The target was the TctD transcriptional regulator from Nemaliophycidae, or possibly one domain of it.

Target sequence: MPDQILLVDNDKALVFSISQYLVNEGFIVETANSVENGMKFLISNKPALIISDILMPQQDGYYFIKKIKSSEQYSNVPFIFISAKGMTSDRICGYKLGCQHYITKPFDPEELLAIIKSLLAYARVCTHFVDEKTNSMESIFNNNQQLLVSPLEYEVLKCVLEGMTNKEIADILKFTIRNVEKYVSRLLSKTDTKNRTHLAQYCYQHKIKVKRANDGNRTRE

Starting minibinder: MIEELKKRAKELIELAKNKDPKYSFLFEQAYSILEEIEKNKEKFSEEEIIELLDLMEDFYYYMFNKQ

Structure prediction before any mutation:
């Protein structure tokens, strides 16, 4: 089945141009000119990837990614921002909300295509690995908030929440201590916390738990 | 096979550090590496896949922050 992409942007000419390009490359493209219409599509559909503008009237792309990433059903869908804004603060905000990539307008369509194809391939590899390695989640879900982590960040986070030292984590995951520090640092950045103790407290306070794709008859992670 | 993929991923990260790389080329190379991993996943241990994923995560992290 061809991969389905949801494209959300209020610029009708741009939406049409991008959609035609991606359709010619073999994708199924659904378009929406607003966050509201994008959400309506998602009620009955799950795209392989979402592309969204940030600057839209009424509800912006940040509102949209928050809604998507707070949903257990869609939180694992790769999300790309396309925006005229390229400031560092916009990039940091997108990263914390789980955006996979950020593209500044104007952009080369070949660049967008290459990014889409690479992210879809990355998601497939991660899905196969995670499913075989005890169904570890690509995301962490709490009552009303979502912390989206990469597969390797997730493995490190599990160890941190179990109270393991960086040396113990390195031994178990067969990382160097420097690599463990790298992933801890990324987790601290995503949670806006100062250290491992604050990271663990953040997860406890927000009741962040390990989630599985199918939790019905599976063992607890 | 695994060592060749690791070498390609490391070279990709180094190419990303050069001034004025063509982004489409870098992401096309990333796609190529990932397709090889997926095609040959049954031949790799979990440890080997983790090493390759670590390199690819570094590439995506660098490219995200480079903008």

All structures and binding outcomes here were predicted by computer, and none was measured.

The first round combined E28M and K41I, and the binder was predicted to be a stronger hit than its parent, the starting design. Both swaps lay on the binder's second helix. Glu28 had only grazed the target's Ala114, whereas methionine rested against Ala114 and Lys117. Ile41 leaned on the target's His128, as lysine had. Added nonpolar contact may have helped, though neither swap was tested alone. Both were carried forward.

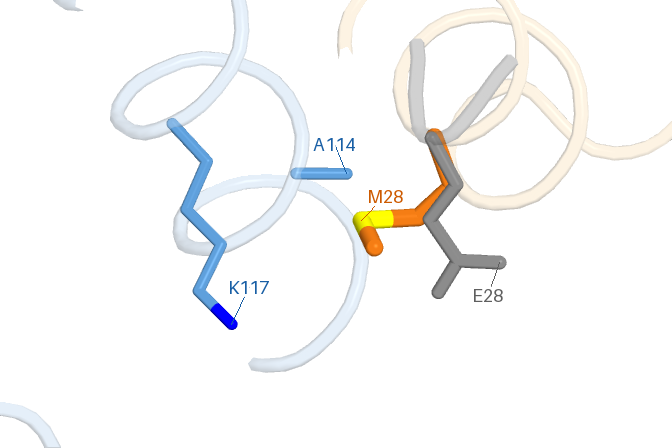
E28M beside target Ala114 and Lys117, with the old side chain in gray, the new one in orange and the target's residues in blue. The close-ups each come from a single predicted structure, whose polar contacts are dashed; the description keeps to bonds found in a majority of the models.

Round two paired E47Y with Y60H, both on the third helix, and probably gave a worse binder, according to the prediction. Position 47 touched the target's Lys174 either way. Binder Tyr60 had lain against target Ser118, Leu119 and Tyr122, hydrogen bonding to the side chain and backbone of Ser118. Histidine lost the backbone bond and the packing against that serine. A smaller, more polar ring may have suited this patch poorly, but E47Y could also have been responsible. The parent stayed.

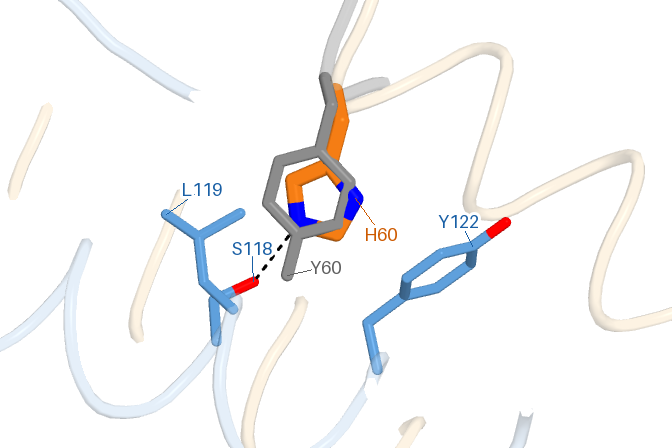
Y60H with target Ser118, Leu119 and Tyr122.

Next came E47Q and E57K, which the model estimated to diminish binding. Gln47 gave up the contact with target Lys174. On the same helix, Glu57 had hydrogen bonded to target Tyr122 and Ser150 and formed a salt bridge with Arg186. Lysine lost these and brought a positive charge near the target's Arg186 and Lys190. Repulsion was a plausible cause, although the swaps were not separated, and both were dropped.

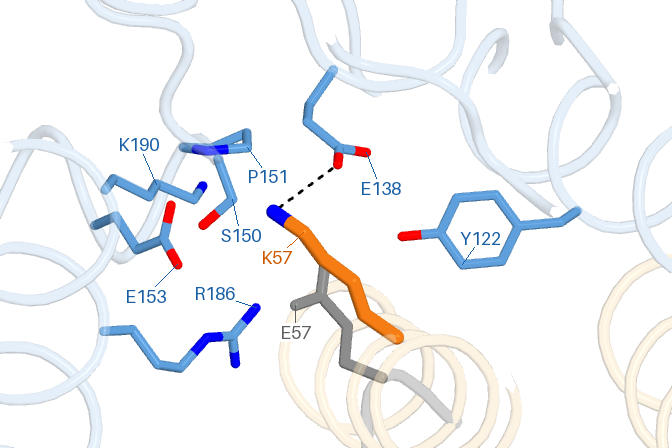
E57K among target residues including Tyr122, Ser150, Arg186 and Lys190.

With L34F, round four produced a far weaker predicted hit than the parent. Leu34, on the binder's second helix, had sat against target Ala121 and Tyr122. Phenylalanine kept those neighbors and reached Val125, but binder Met56 lost touch with target Tyr122, and binder Glu57 lost its salt bridge. The ring was probably too bulky, gaining local contact while disturbing the neighboring helix. Leucine stayed.

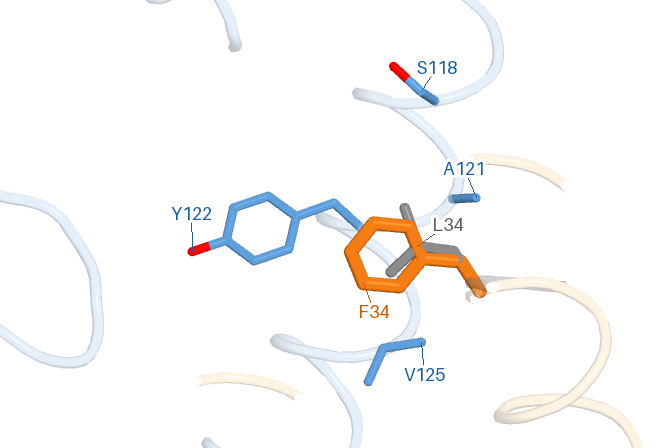
L34F with target Ser118, Ala121, Tyr122 and Val125.

Round five tried Y23V, probably a neutral change in modelled binding. Near the start of the binder's second helix, valine touched the target's Glu111 just as tyrosine had. The binder's terminal Gln67 gained hydrogen bonds to target His101 and Tyr102, with no evident benefit. Position 23 apparently did not need an aromatic ring, and the parent was retained.

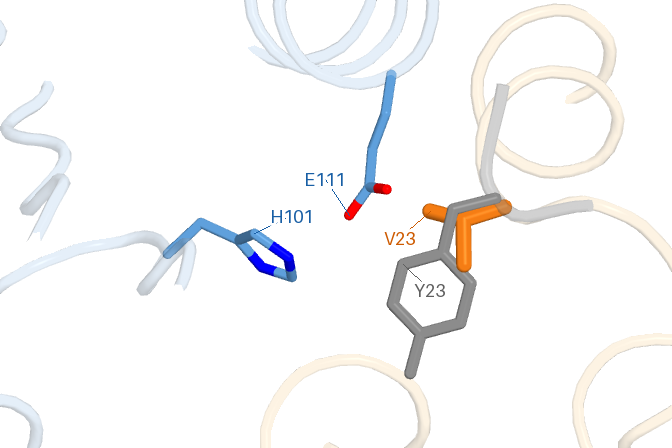
Y23V with target His101 and Glu111.

In round six, S24D and L34E were estimated to diminish binding sharply. In the parent's second helix, Ser24 had touched target Glu110, and Leu34 had met Ala121 and Tyr122. The variant could not be placed on the target with confidence, so its contacts were unknown. An acid beside a glutamate could have been repelled, and a charge in a nonpolar patch would have been costly to strip of water, but both explanations remained inferences. Neither swap was kept.

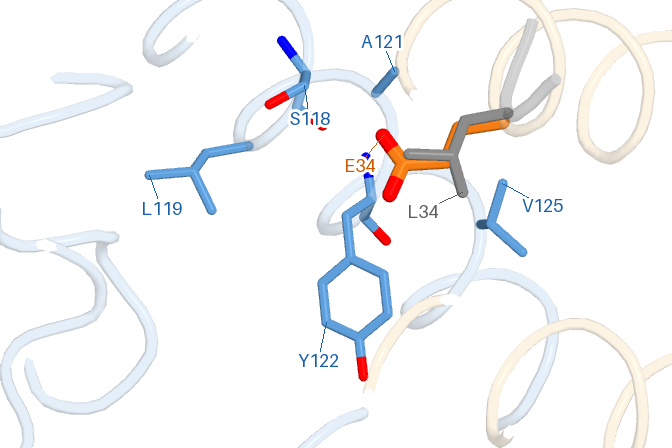
L34E, with the variant laid onto the parent's pose, near target Ser118, Leu119, Ala121, Tyr122 and Val125.

The binder with L34A, in round seven, was a comparable hit to the parent in the prediction. Alanine still touched target Ala121 and Tyr122, while smaller contacts were rearranged and binder Glu57 lost its salt bridge to target Arg186. Read alongside the earlier variants, this suggested that position 34 tolerated a smaller nonpolar group much better than a larger one. The parent was unchanged.

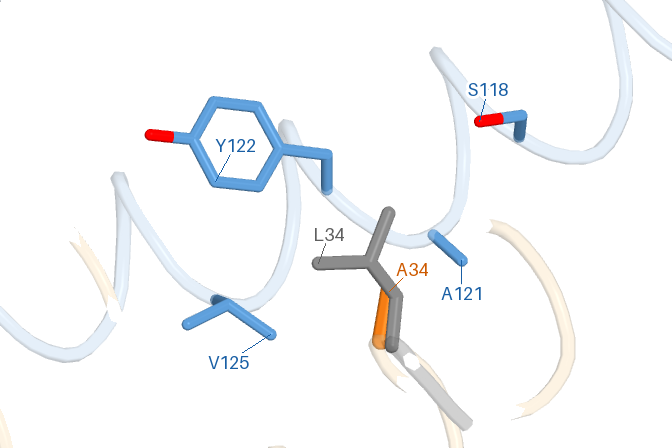
L34A with target Ser118, Ala121, Tyr122 and Val125.

Round eight introduced L53W, and the prediction pointed to a much worse binder. Leu53, on the third helix, had nestled among target Tyr122, Val125 and Phe129. Tryptophan left Val125, reached Cys126, Pro151 and Leu152, and hydrogen bonded to Tyr122. Meanwhile binder Met56 parted from target Tyr122, and binder Tyr60 from target Leu119. The large ring seemed to have pushed its own helix out of place, and it was discarded.

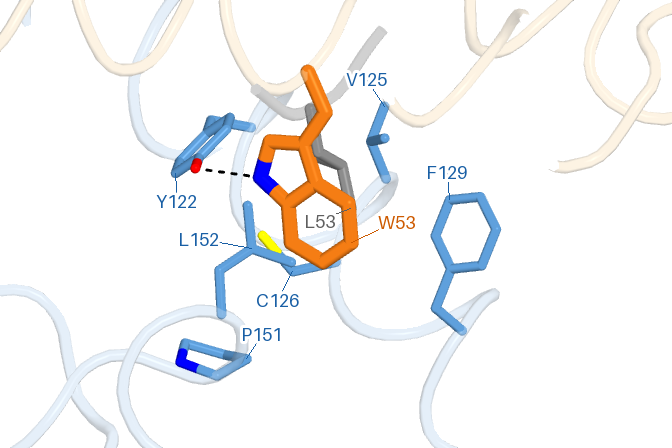
L53W among target Tyr122, Val125, Cys126, Phe129, Pro151 and Leu152.

The model estimated that M63S, in round nine, left binding about the same. Late in the binder's third helix, methionine and serine alike only brushed the target's His101, so there was presumably little to lose. Binder Glu57 again lost its bridge to target Arg186 without an evident penalty. The swap was not adopted.

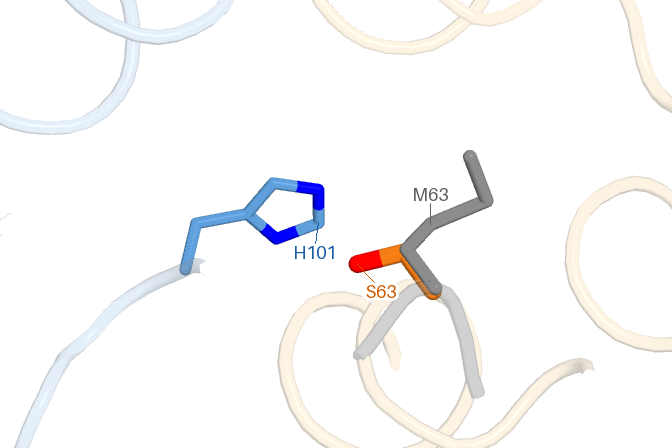
M63S beside target His101.

Round ten made D54A, giving a stronger predicted hit than the parent. Asp54, on the third helix, had formed a salt bridge with target Lys182 and hydrogen bonds with Asn179 and Tyr183. Alanine instead rested on target Phe175, with its backbone bonded to Asn179. In the new complex, binder Glu57 paired with target Lys182 and no longer sat near the like charge of Glu153. A small, helix-favoring residue may have let the helix settle better, outweighing the lost polar bonds. This design became the parent.

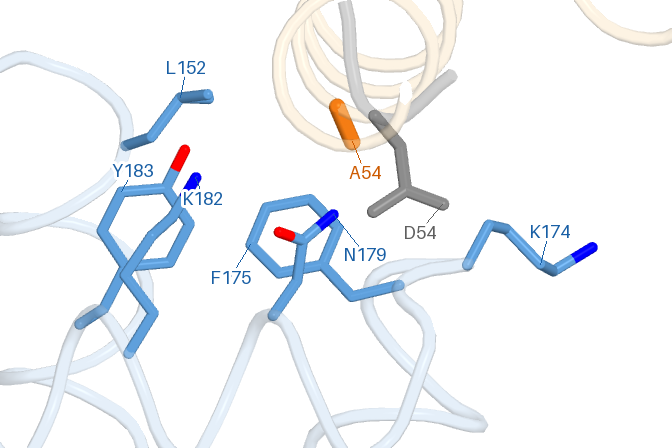
D54A among target residues including Phe175, Asn179, Lys182 and Tyr183.

F44Y and E57T followed in round eleven, and by the prediction they probably made a far worse binder. Phe44, in the loop between the second and third helices, had bonded through its backbone to target Lys133, whereas tyrosine found no lasting contact. Thr57 kept the hydrogen bond to target Tyr122 but lost the packing on Tyr122 and Tyr183 and the bridge to Lys182. Threonine probably lacked the reach and charge for this site, though the loop swap may have shared the blame. Both were dropped.

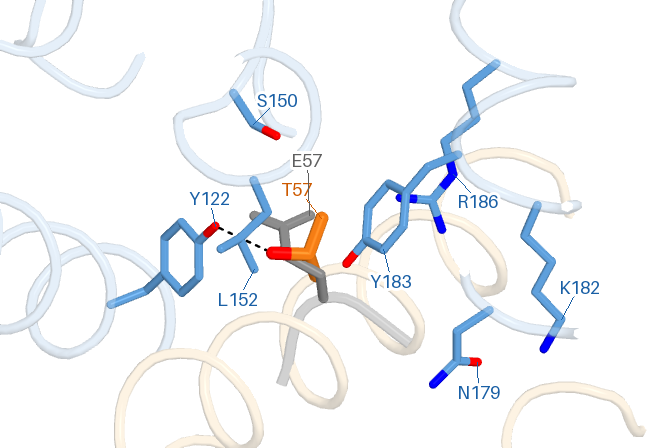
E57T among target residues including Tyr122, Lys182 and Tyr183.

For round twelve, the model estimated that F27H with F44R greatly diminished binding. Phe27, on the second helix, had covered target His101, Ala114, Ile115 and Ser118. Histidine left His101 and exchanged packing on Ser118 for a hydrogen bond. Arg44, like the tyrosine before it, lost the backbone bond to target Lys133. Either a polar ring on a largely nonpolar patch or an altered loop could have explained the drop, and the parent stood.

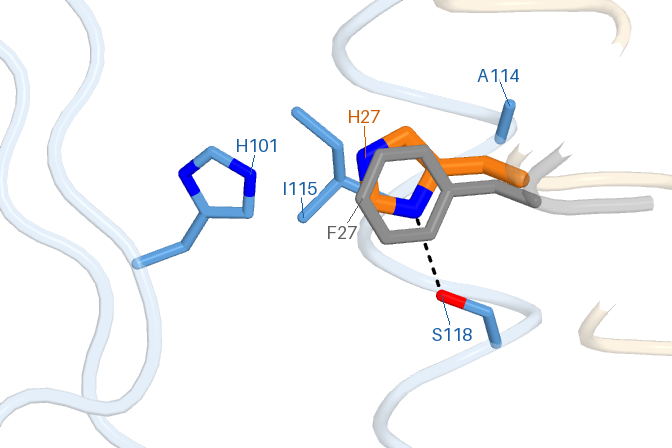
F27H with target His101, Ala114, Ile115 and Ser118.

Round thirteen tested E57K alone, and the binder was predicted to be a weaker hit than the parent. Glutamate had engaged target Tyr122, Tyr183 and Lys182, but lysine scarcely reached Tyr122. The binder shifted, and its Ile50 came away from target Leu152 and Phe175. This isolated the cost of the swap and supported the idea that the basic patch preferred an acid. Glu57 stayed.

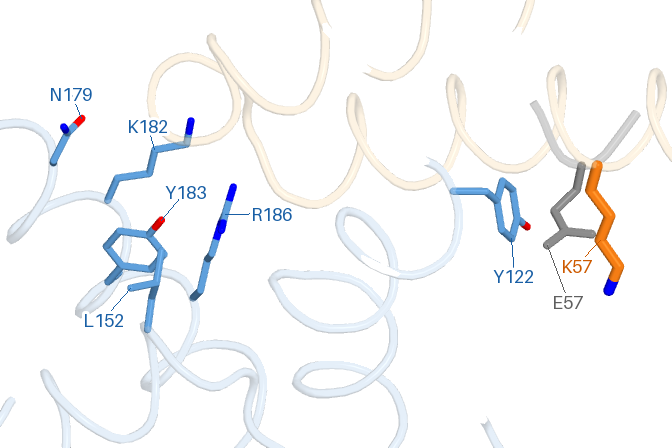
E57K among target residues including Tyr122, Lys182, Tyr183 and Arg186.

D58E, in round fourteen, was probably neutral for predicted binding. Asp58, on the third helix, had touched target Thr176 and hydrogen bonded to it and to Asn179. Glutamate kept the touch but lost the bonds, while binder Ile50 and Glu57 gained contact with target Pro151 and Leu152, respectively. Those bonds seemed dispensable or easily offset, and the parent was kept.

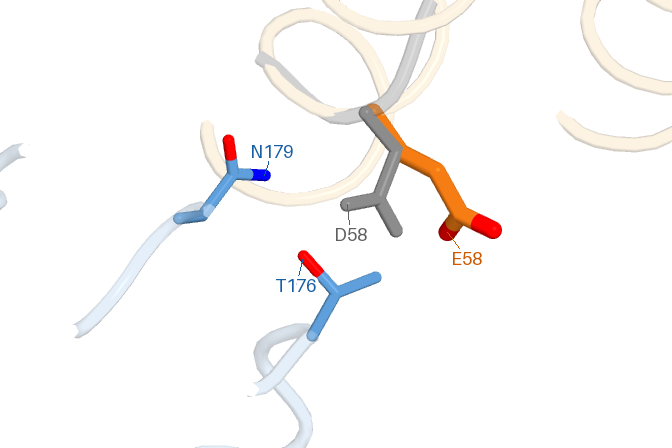
D58E with target Thr176 and Asn179.

Round fifteen joined Y23R with Y60F, which the model estimated to boost binding. Arg23 kept tyrosine's contact with target Glu111 and added a salt bridge to it. Phe60 gave up the hydrogen bonds to target Ser118 but still lay against Ser118, Leu119 and Tyr122. Binder Glu57 and Asp58 also gained bridges to target Arg186 and Arg178, respectively. The credit could not be divided, but the result suggested that a snug nonpolar ring mattered more at position 60 than hydrogen bonding did. Both swaps were carried forward.

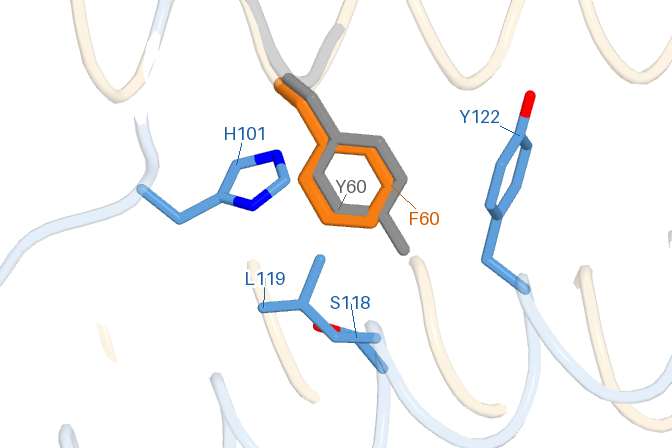
Y60F with target His101, Ser118, Leu119 and Tyr122.

With E57D, round sixteen yielded a weaker predicted hit than the parent. Glu57 had lain against target Tyr122, Leu152 and Tyr183 while bridging to Lys182 and Arg186. Aspartate hydrogen bonded to the tyrosines but lost the packing and the salt bridges. Since the charge was unchanged, the shorter reach was the likely cause, and glutamate was retained.

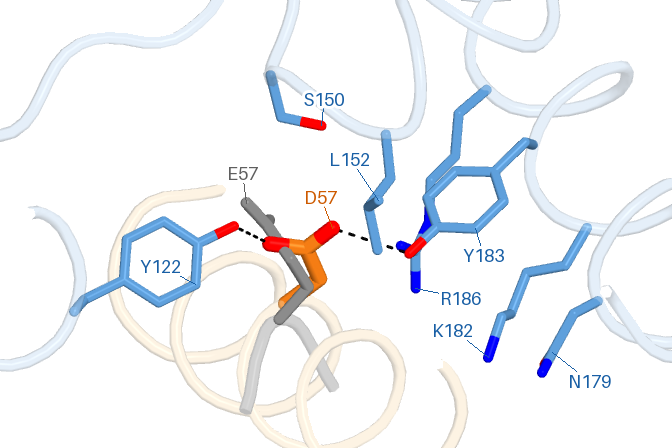
E57D among target residues including Tyr122, Leu152, Lys182, Tyr183 and Arg186.

The best design overall came from round fifteen and carried Y23R, E28M, K41I, D54A and Y60F. It was predicted to bind far better than the starting design, with a confidently modelled interface.

Final sequence: MIEELKKRAKELIELAKNKDPKRSFLFMQAYSILEEIEKNIEKFSEEEIIELLALMEDFFYYMFNKQ

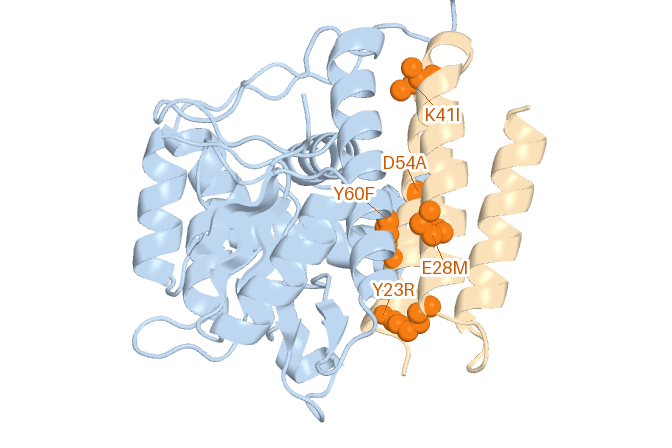
The whole final complex, with the target in pale blue, the binder in pale orange and the side chains that differ from the start as orange spheres.

The predictions favored a binder that laid well-fitted nonpolar side chains along the target's helical face from Ala114 to Phe129. Binder Phe27, Met28, Leu34, Ile41, Leu53 and Phe60 supplied much of that surface, although the evidence at 27, 28, 41 and 60 came only from paired swaps. Position 34 accepted leucine or alanine, and position 53 preferred leucine to tryptophan. Around this core, the predictions favored alanine at 54 by target Phe175 and a full-length glutamate at 57 reaching target Lys182 and Arg186. Arginine at 23 complemented target Glu111 as part of a favorable pair, while positions 58 and 63 tolerated the swaps tried.

The clearest things to avoid were bulkier rings at binder positions 34 and 53, and a shorter or positively charged side chain at 57. With less certainty, because each came with another swap, the predictions also argued against acids at 24 and 34, histidine at 27 or 60, and replacing the binder's loop residue Phe44.